Binder mutations against a MarR family regulator

The target was a DNA-binding transcriptional regulator of the MarR family.

Target sequence: MTDTSKPDTSKPDDKPDDSKPLPPDDLAPRLYEVFAVLGPLYRRVSRKVELNEPIEGLSIGVRAVLDLLRAQGPLTVPQMGRAQALSRQFVQRMVNEAAAHGLVEAVANPAHQRSSLIRLTDDGRTAIDAVITRESALLKRVGGDLTDADVERCVRVLTRMLEVFEDVDVN

Starting minibinder sequence: MTREEQLFLKAFLLYLIAASAAARGDRRRFERYFRRFRKTLREFFRETGGRPGEKIDFVLLANIELSRARYAFARQ

Predicted structure:
């Protein structure tokens, strides 16, 4: 007996009853369960990518710099900060770290003598290309038995959580 | 919750919604939530001072992914 008994209401044989909203006191801890897994999941995906990197020690902040330079070509530190909504101090630290690993270099800025353009070295381009390739391959292995309905329900829950937070922020 | 935690949760939710919109090819919805994500990212960095930690690492990775998606839309 599967999904044909009630045309307007679906009740899966082996699935939780989702025909009625959870009361607020029951819902709140379930939403915290969602938050409890999202952070660790993202870190584990990121850590697997990092462990398989051709360049050891490529931090997430350094990857942000390399990815931007890959996409847009040479930029000054202030330009990178504006493009990524990151402070100049943070970007400068990441540029310094990337340069120490030979992934970027400063070159003369013909438009402005006091600021250097930062660009990828050959090693830097190789490193960020490898990251992008491995991230794409990793994501393709997710799925198996996930359906469109699973994804839609997840997005709906997350959108509702955002609406509650936005109402609080506005009010 | 602390203000840092509130900003992190907001940024996290905005990221997930923007990423879902990008995966569906919904440029208009993506741009709406991407702008909100970037505003929240700036507030989060002001609140944390950009100090290393698990939350800032997550937000940085989210920013990388959304930026790549935006460039993909721009190339269409």
């Amino acid at each position: 007996m599967t999904d044909t008994s009630k045309p307007d209401t679906s009740k899966p044989d082996d699935k939780p009853d989702d025909s009625k909203p959870l009361p607020p006191d029951d819902l709140a801890p379930r939403l915290y369960e969602v938050f409890a897994v999202l952070g660790p999941l993202y870190r584990r995906v990121s850590r697997k990518v990092e462990l398989n990197e051709p360049i050891e020690g490529l931090s997430i902040g350094v990857r942000a710099v390399l990815d931007l330079l890959r996409a847009q070509g040479p930029l000054t530190v202030p330009q990178m900060g504006r493009a990524q909504a990151l402070s100049r101090q943070f970007v400068q630290r990441m540029v310094n770290e990337a340069a120490a690993h030979g992934l970027v270099e400063a070159v003369a800025n013909p438009a402005h003598q006091r600021s250097s353009l930062i660009r990828l070295t050959d090693d830097g381009r190789t490193a960020i290309d490898a990251v992008i390739t491995r991230e794409s391959a990793l994501l393709k292995r997710v799925g198996g038995d996930l359906t469109d309905a699973d994804v839609e329900r997840c997005v709906r829950v997350l959108t509702r959580m955002l609406e509650v937070f936005e109402d609080v922020d506005v009010n | 919750m602390t203000r840092e935690e509130q900003l992190f949760l907001k940024a996290f939710l905005l990221y997930l919604i923007a990423a879902s919109a990008a995966a569906r090819g919904d440029r208009r919805r993506f741009e709406r939530y991407f702008r909100r994500f970037r505003k929240t990212l700036r507030e989060f960095f002001r609140e944390t001072g950009g100090r290393p930690g698990e939350k800032i690492d997550f937000v940085l990775l989210a920013n990388i992914e959304l930026s790549r998606a935006r460039y993909a839309f721009a190339r269409q």

Every structure and every effect on binding described here was a computational prediction, and none was measured.

1. The Leu41Tyr mutant was predicted to be about as good a binder as the running best, at this point the starting design. Leu41, in the binder's second helix, had rested against the target's Ala85. Tyrosine kept that contact and added a hydrogen bond to the backbone of target Gln84, while binder Glu54 came near the like-charged target Glu50. The two effects may have offset each other, and leucine stayed.

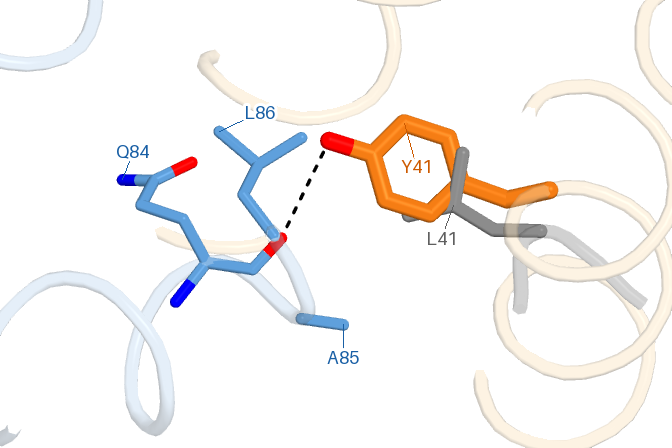
Leu41Tyr beside target Gln84, Ala85 and Leu86, with the old side chain gray, the new one orange and target residues blue. These views use one predicted model apiece and draw its polar contacts as dashes; the text counts only contacts that most of the models share.

2. So, Leu61Asp versus the running best: the mutant was predicted to bind more weakly. In the binder's third helix, Leu61 had lain against the target's Tyr42. With aspartate, the binder could not be placed reliably. Burying a charge where a hydrophobic side chain used to sit is costly, which probably explains the decline.

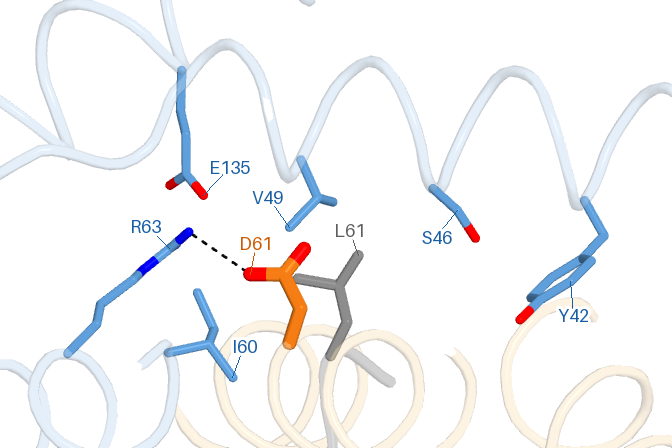
Leu61Asp among target Tyr42, Val49, Ile60, Arg63 and Glu135.

3. Introducing Asn63Asp gave a decline in predicted binding. Asn63, also in the third helix, had formed hydrogen bonds to both the backbone and the side chain of target Gln84, whereas the mutant had no dependable docking position. Aspartate has nearly the same shape but is charged and lacks the amide NH2, so the site likely needed a hydrogen bond donor.

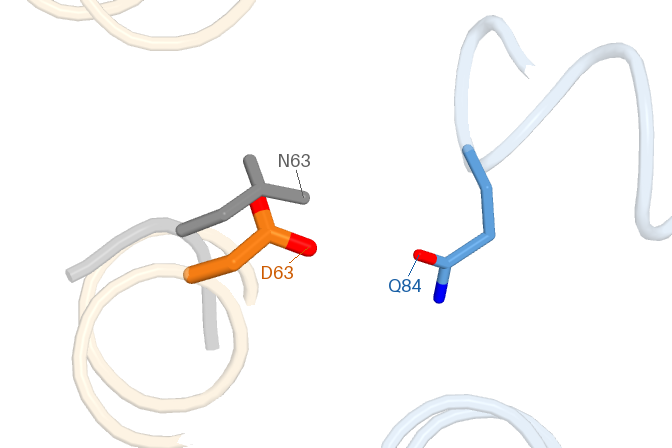
Asn63Asp next to target Gln84.

4. The Leu60Arg mutant was modelled as a worse binder than the running best. From the third helix, Leu60 had nestled against the target's Ile60, Leu86 and Phe90. The arginine version's placement was uncertain, but a long, charged side chain presumably made a poor partner for this hydrophobic cluster.

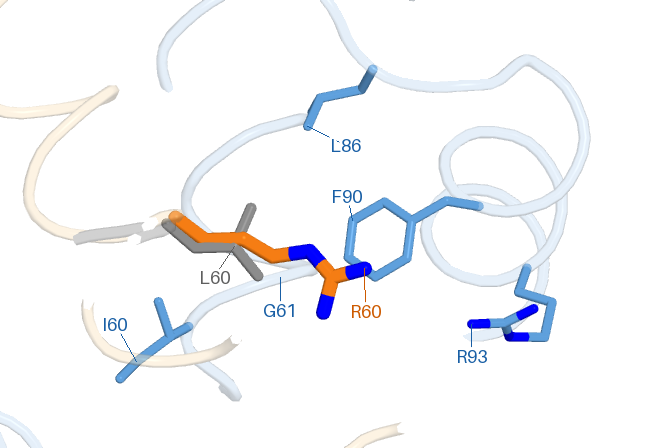
Leu60Arg, with the mutant laid onto the earlier design's pose, near target Ile60, Leu86, Phe90 and Arg93.

5. Phe45Asp/Tyr71Arg versus the running best: weaker computed binding. Phe45 in the second helix had touched target Leu86 and Phe90. Tyr71 in the third had leaned on target Ala71 and Gln72, with a hydrogen bond to the latter. No trustworthy complex emerged for the mutant. A charge facing the hydrophobic cluster was a plausible cause, though either mutation could have contributed.

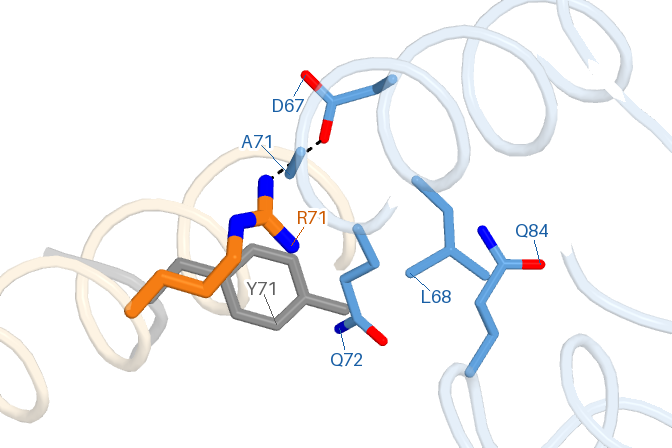
Tyr71Arg near target Asp67, Ala71, Gln72 and Gln84.

6. Introducing Glu54Gln produced no real shift in predicted binding. Glu54, in the third helix, had formed a salt bridge with target Arg43. Glutamine instead met target Tyr42, with a backbone hydrogen bond, and binder Arg42 lost touch with target Ala85. The salt bridge seemed dispensable in this setting, but the mutation was not kept.

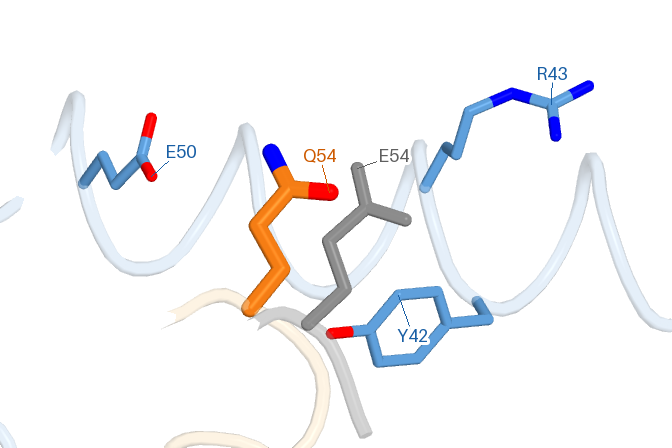
Glu54Gln with target Tyr42, Arg43 and Glu50.

7. The Met1Val mutant was expected to bind about as well as the running best. Met1, in the loop at the binder's N-terminus, had only grazed target Phe165, and valine found no lasting partner. Binder Phe45 also slipped off target Leu86. So marginal a terminal contact probably had little to contribute, and the starting design remained the running best.

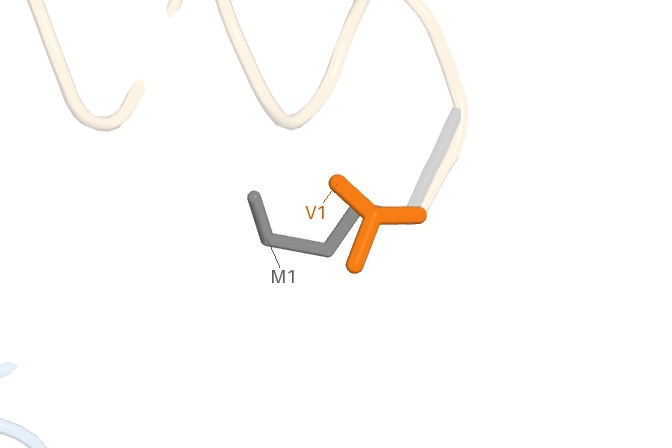
Met1Val, with the old binder laid onto the new pose and no target residue near enough to draw.

8. So, Leu16Ala versus the running best: the mutant was predicted to bind more tightly. Leu16, in the first helix, had pressed against target Leu158, which alanine scarcely reached. The contacts alone did not explain the gain, although a smaller side chain may have let the helix settle more comfortably. Leu16Ala was carried forward in the new running best.

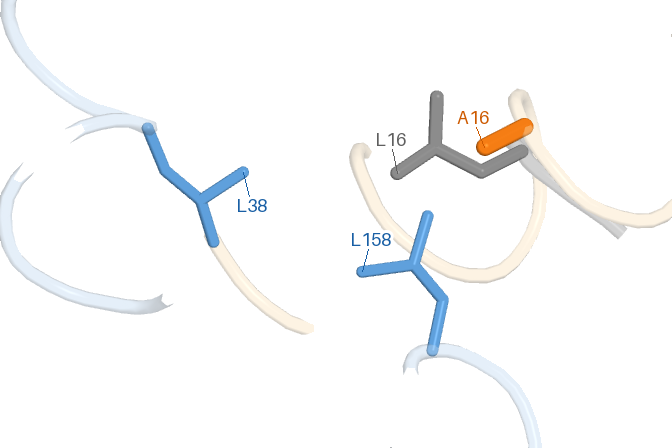
Leu16Ala beside target Leu38 and Leu158.

9. Introducing Arg29Glu/Phe45Met left computed binding about where it was. Both positions lay in the second helix. Arg29 had merely brushed target Thr159, and glutamate made no consistent contact. Methionine preserved the packing of Phe45 against target Leu86 and Phe90, suggesting that another hydrophobic side chain could stand in for the ring. Binder Met1 came away from target Phe165, and neither mutation was retained.

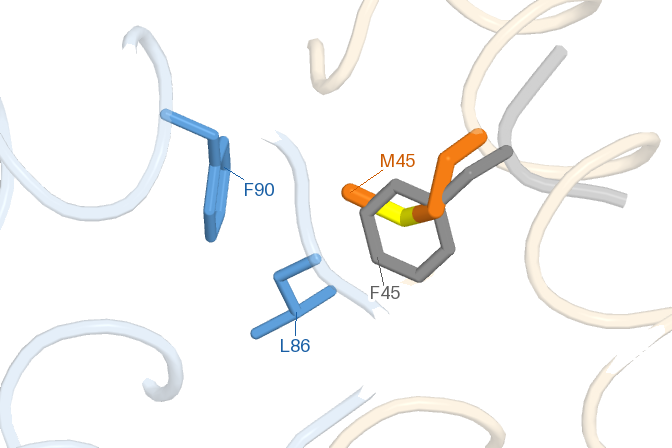
Phe45Met facing target Leu86 and Phe90.

10. The Leu9Glu/Asp57His mutant was predicted to be a far worse binder than the running best. Leu9 in the first helix had contacted target Phe35 and Phe165, while Asp57 in the third had sat against target Ile60, near the like-charged Glu50. The mutant could not be docked with confidence. A carboxylate between two phenylalanines looked unfavorable, but its effect could not be separated from that of the histidine.

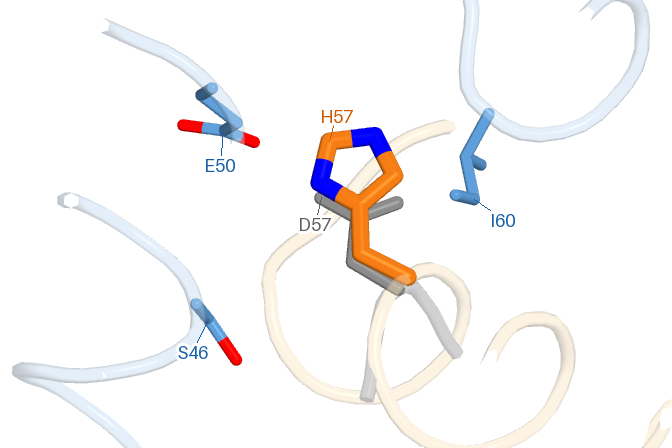
Asp57His near target Ser46, Glu50 and Ile60.

11. Leu61Phe versus the running best: much the same modelled binding. In that design, binder Leu61 touched target Val49 and Arg63, whereas phenylalanine met Val45. Elsewhere, binder Arg29 gained a hydrogen bond to target Thr159, and binder Glu65 approached the like-charged target Glu135. Taken with Leu61Asp, this suggested that hydrophobic character mattered more here than exact shape. Leucine stayed.

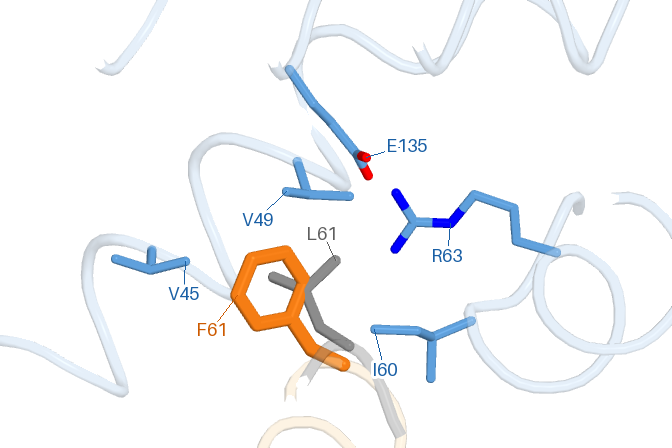
Leu61Phe among target Val45, Val49, Ile60 and Arg63.

12. Introducing Asp57Tyr brought a decline in predicted binding. Tyrosine removed the negative charge near target Glu50 and spread across target Ser46, Val49, Glu50 and Ile60, and binder Arg29 gained a hydrogen bond to target Thr159. However, binder Met1 and Leu13 lost their respective contacts with target Phe165 and Met161. The bulky ring may have gained local packing at the expense of the fit elsewhere.

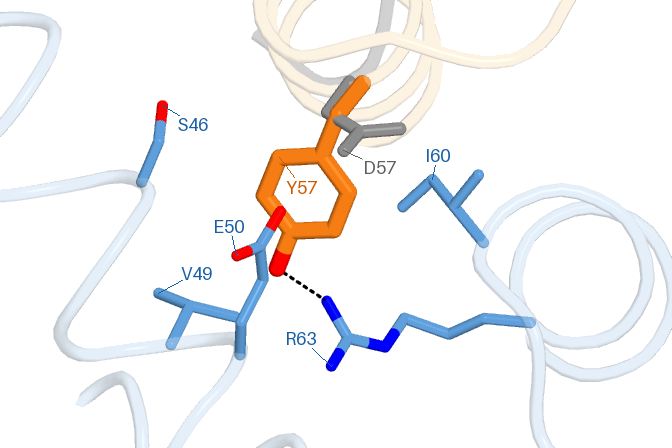
Asp57Tyr with target Ser46, Val49, Glu50 and Ile60.

13. The Asn63Tyr mutant was computed to be a far worse binder than the running best. Where asparagine had hydrogen bonded to target Gln84, tyrosine yielded no convincing bound arrangement. Its ring was probably too large to reproduce that geometry. Together with Asn63Asp, it pointed to a need for a compact, neutral amide at this spot in the third helix.

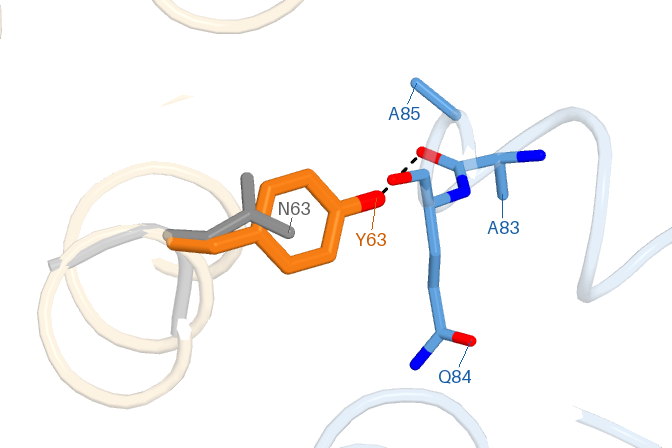
Asn63Tyr beside target Ala83, Gln84 and Ala85.

14. So, Leu9Trp versus the running best: the mutant was predicted to bind far more tightly. Tryptophan kept leucine's contacts with target Phe35 and Phe165 and extended to Leu38, Gly39 and Tyr42. Its broad ring apparently filled an aromatic, hydrophobic patch that leucine had only partly covered. Binder Gln6 also reached target Phe165 and binder Glu54 formed a salt bridge with target Arg43, although binder Tyr33 left target Leu162. Leu9Trp joined Leu16Ala in the running best.

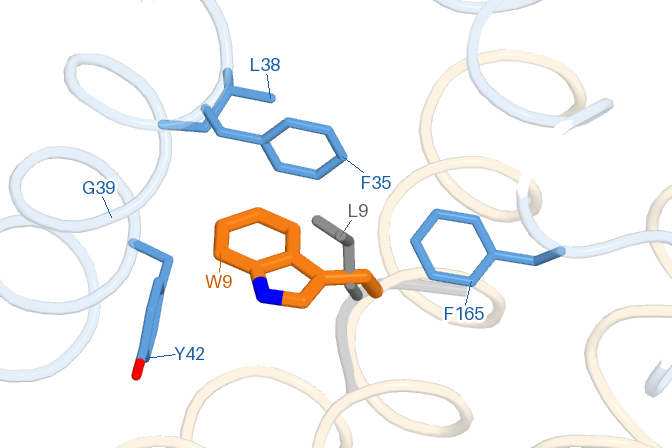
Leu9Trp among target Phe35, Leu38, Gly39, Tyr42 and Phe165.

15. Introducing Gln6Ala/Glu43Ala gave a large improvement in predicted binding. In the first helix, Ala6 kept glutamine's contact with target Phe165 and added Val168. In the second, Glu43 had lacked a stable partner, but Ala43 met target Val170. Binder Lys10 and Thr40 also reached Val170, and binder Arg3 hydrogen bonded to the backbone of target Asp169. The salt bridges from binder Lys10 to target Asp169 and binder Glu54 to target Arg43 were lost. Smaller side chains and less negative charge may have let the target's acidic C-terminal tail lie closer, though neither mutation was tested alone. Both were carried forward.

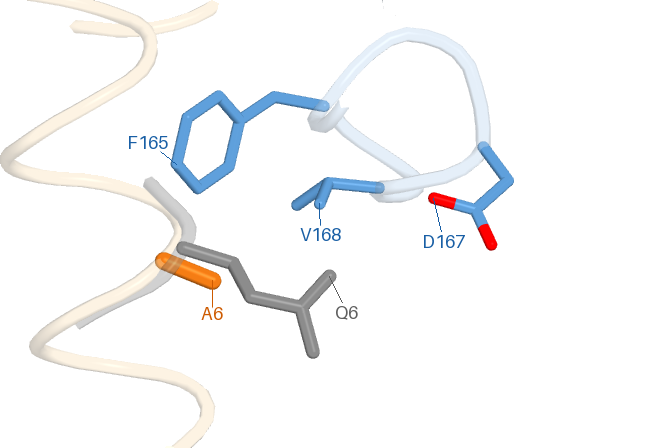
Gln6Ala near target Phe165, Asp167 and Val168.

16. The Leu13Gln mutant was modelled as a far worse binder than the running best. Leu13, in the first helix, had sat among target Leu158, Met161, Leu162 and Phe165. Glutamine lost Leu158 but kept the others and hydrogen bonded to the backbone of Leu162. Binder Trp9, Phe12 and Ile17 parted from target Gly39, Tyr42 and Leu162, respectively. The new bond probably could not repay the cost of burying a polar amide.

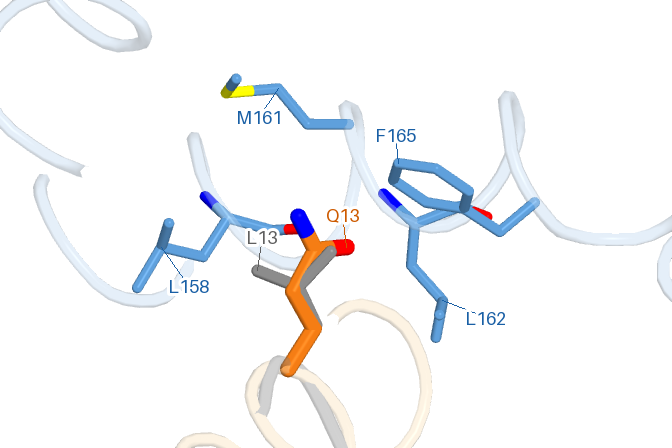
Leu13Gln among target Leu158, Met161, Leu162 and Phe165.

17. Phe12Asn/Glu54Gln versus the running best: far weaker predicted binding. Phe12 in the first helix had covered target Leu38 and Tyr42. Binder Glu54 had touched target Arg43, with a backbone hydrogen bond to Ser46 and a salt bridge to Arg47. Neither replacement held a steady contact, and binder Lys55 and Leu61 lost target Tyr42 and Val49, respectively. Since Glu54Gln alone had been neutral, losing the aromatic ring was the likelier cause, but that earlier comparison involved different Glu54 contacts.

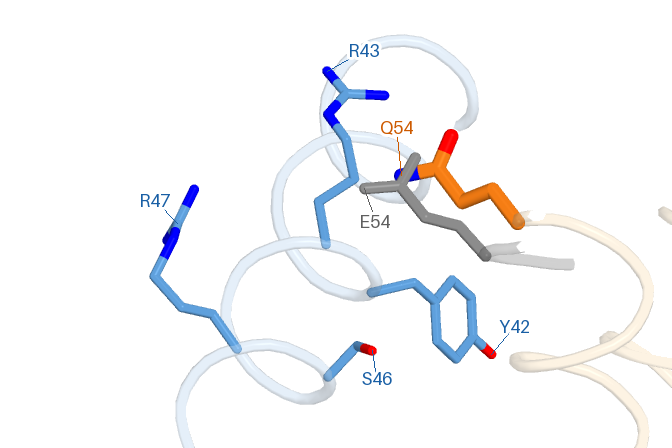
Glu54Gln with target Tyr42, Arg43, Ser46 and Arg47.

18. Introducing Leu13Pro caused a steep decline in computed binding. Proline still touched target Leu158 and Leu162 but no longer reached Met161 or Phe165. Binder Ala6 lost target Phe165, binder Trp9 lost target Gly39, and binder Lys10 moved its hydrogen bond from the backbone of target Phe165 to that of Glu166. Binder Glu54 regained its salt bridge with target Arg43. Proline, being short and lacking a backbone NH, likely both underfilled the site and distorted the first helix.

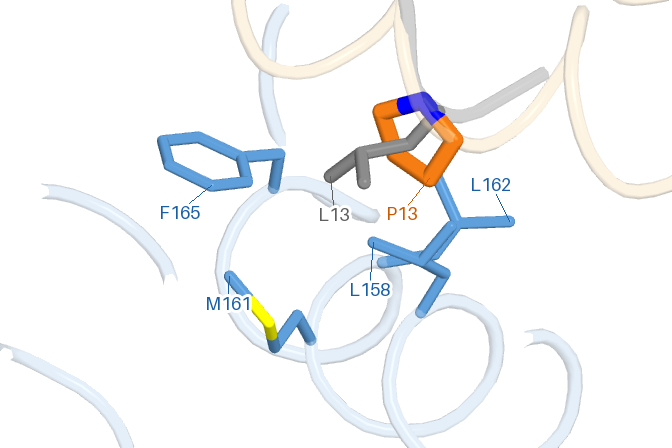
Leu13Pro facing target Leu158, Met161, Leu162 and Phe165.

The best design overall was Gln6Ala/Leu9Trp/Leu16Ala/Glu43Ala, which was predicted to bind far better than the start and had a confidently modelled interface.

Final sequence: MTREEALFWKAFLLYAIAASAAARGDRRRFERYFRRFRKTLRAFFRETGGRPGEKIDFVLLANIELSRARYAFARQ

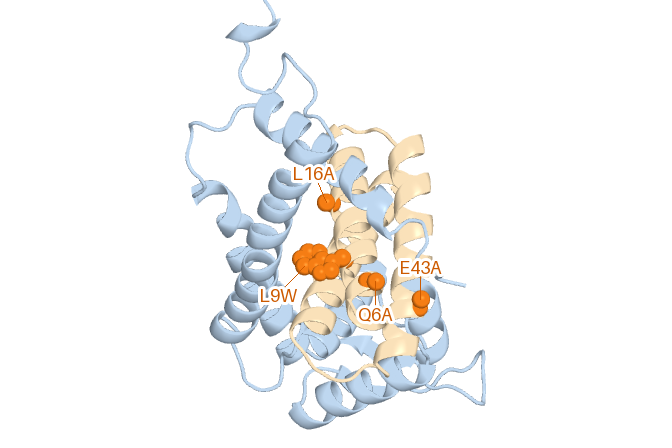
The whole final complex, with the target pale blue, the binder pale orange and the side chains that differ from the start as orange spheres.

What, then, did this target want from a binder? The predictions favored a hydrophobic face on the first helix: tryptophan at position 9 for the target patch around Phe35, Tyr42 and Phe165, leucine at 13 for target Leu158, Met161 and Leu162, and probably phenylalanine at 12. Around these large side chains they favored small ones, with alanine at 16 and, as a pair, alanines at 6 and 43 beside the target's tail at Val168 and Val170.

On the other helices, the predictions favored leucine at binder position 60 and probably phenylalanine or methionine at 45, both facing target Leu86 and Phe90. Position 61 accepted leucine or phenylalanine, while 63 did best with asparagine hydrogen bonded to target Gln84. They disfavored charged or polar groups at the hydrophobic positions, proline at 13, and tyrosine at 57 or 63. Extra hydrogen bonds or salt bridges did not ensure better predicted binding, especially when hydrophobic packing along the first helix was lost.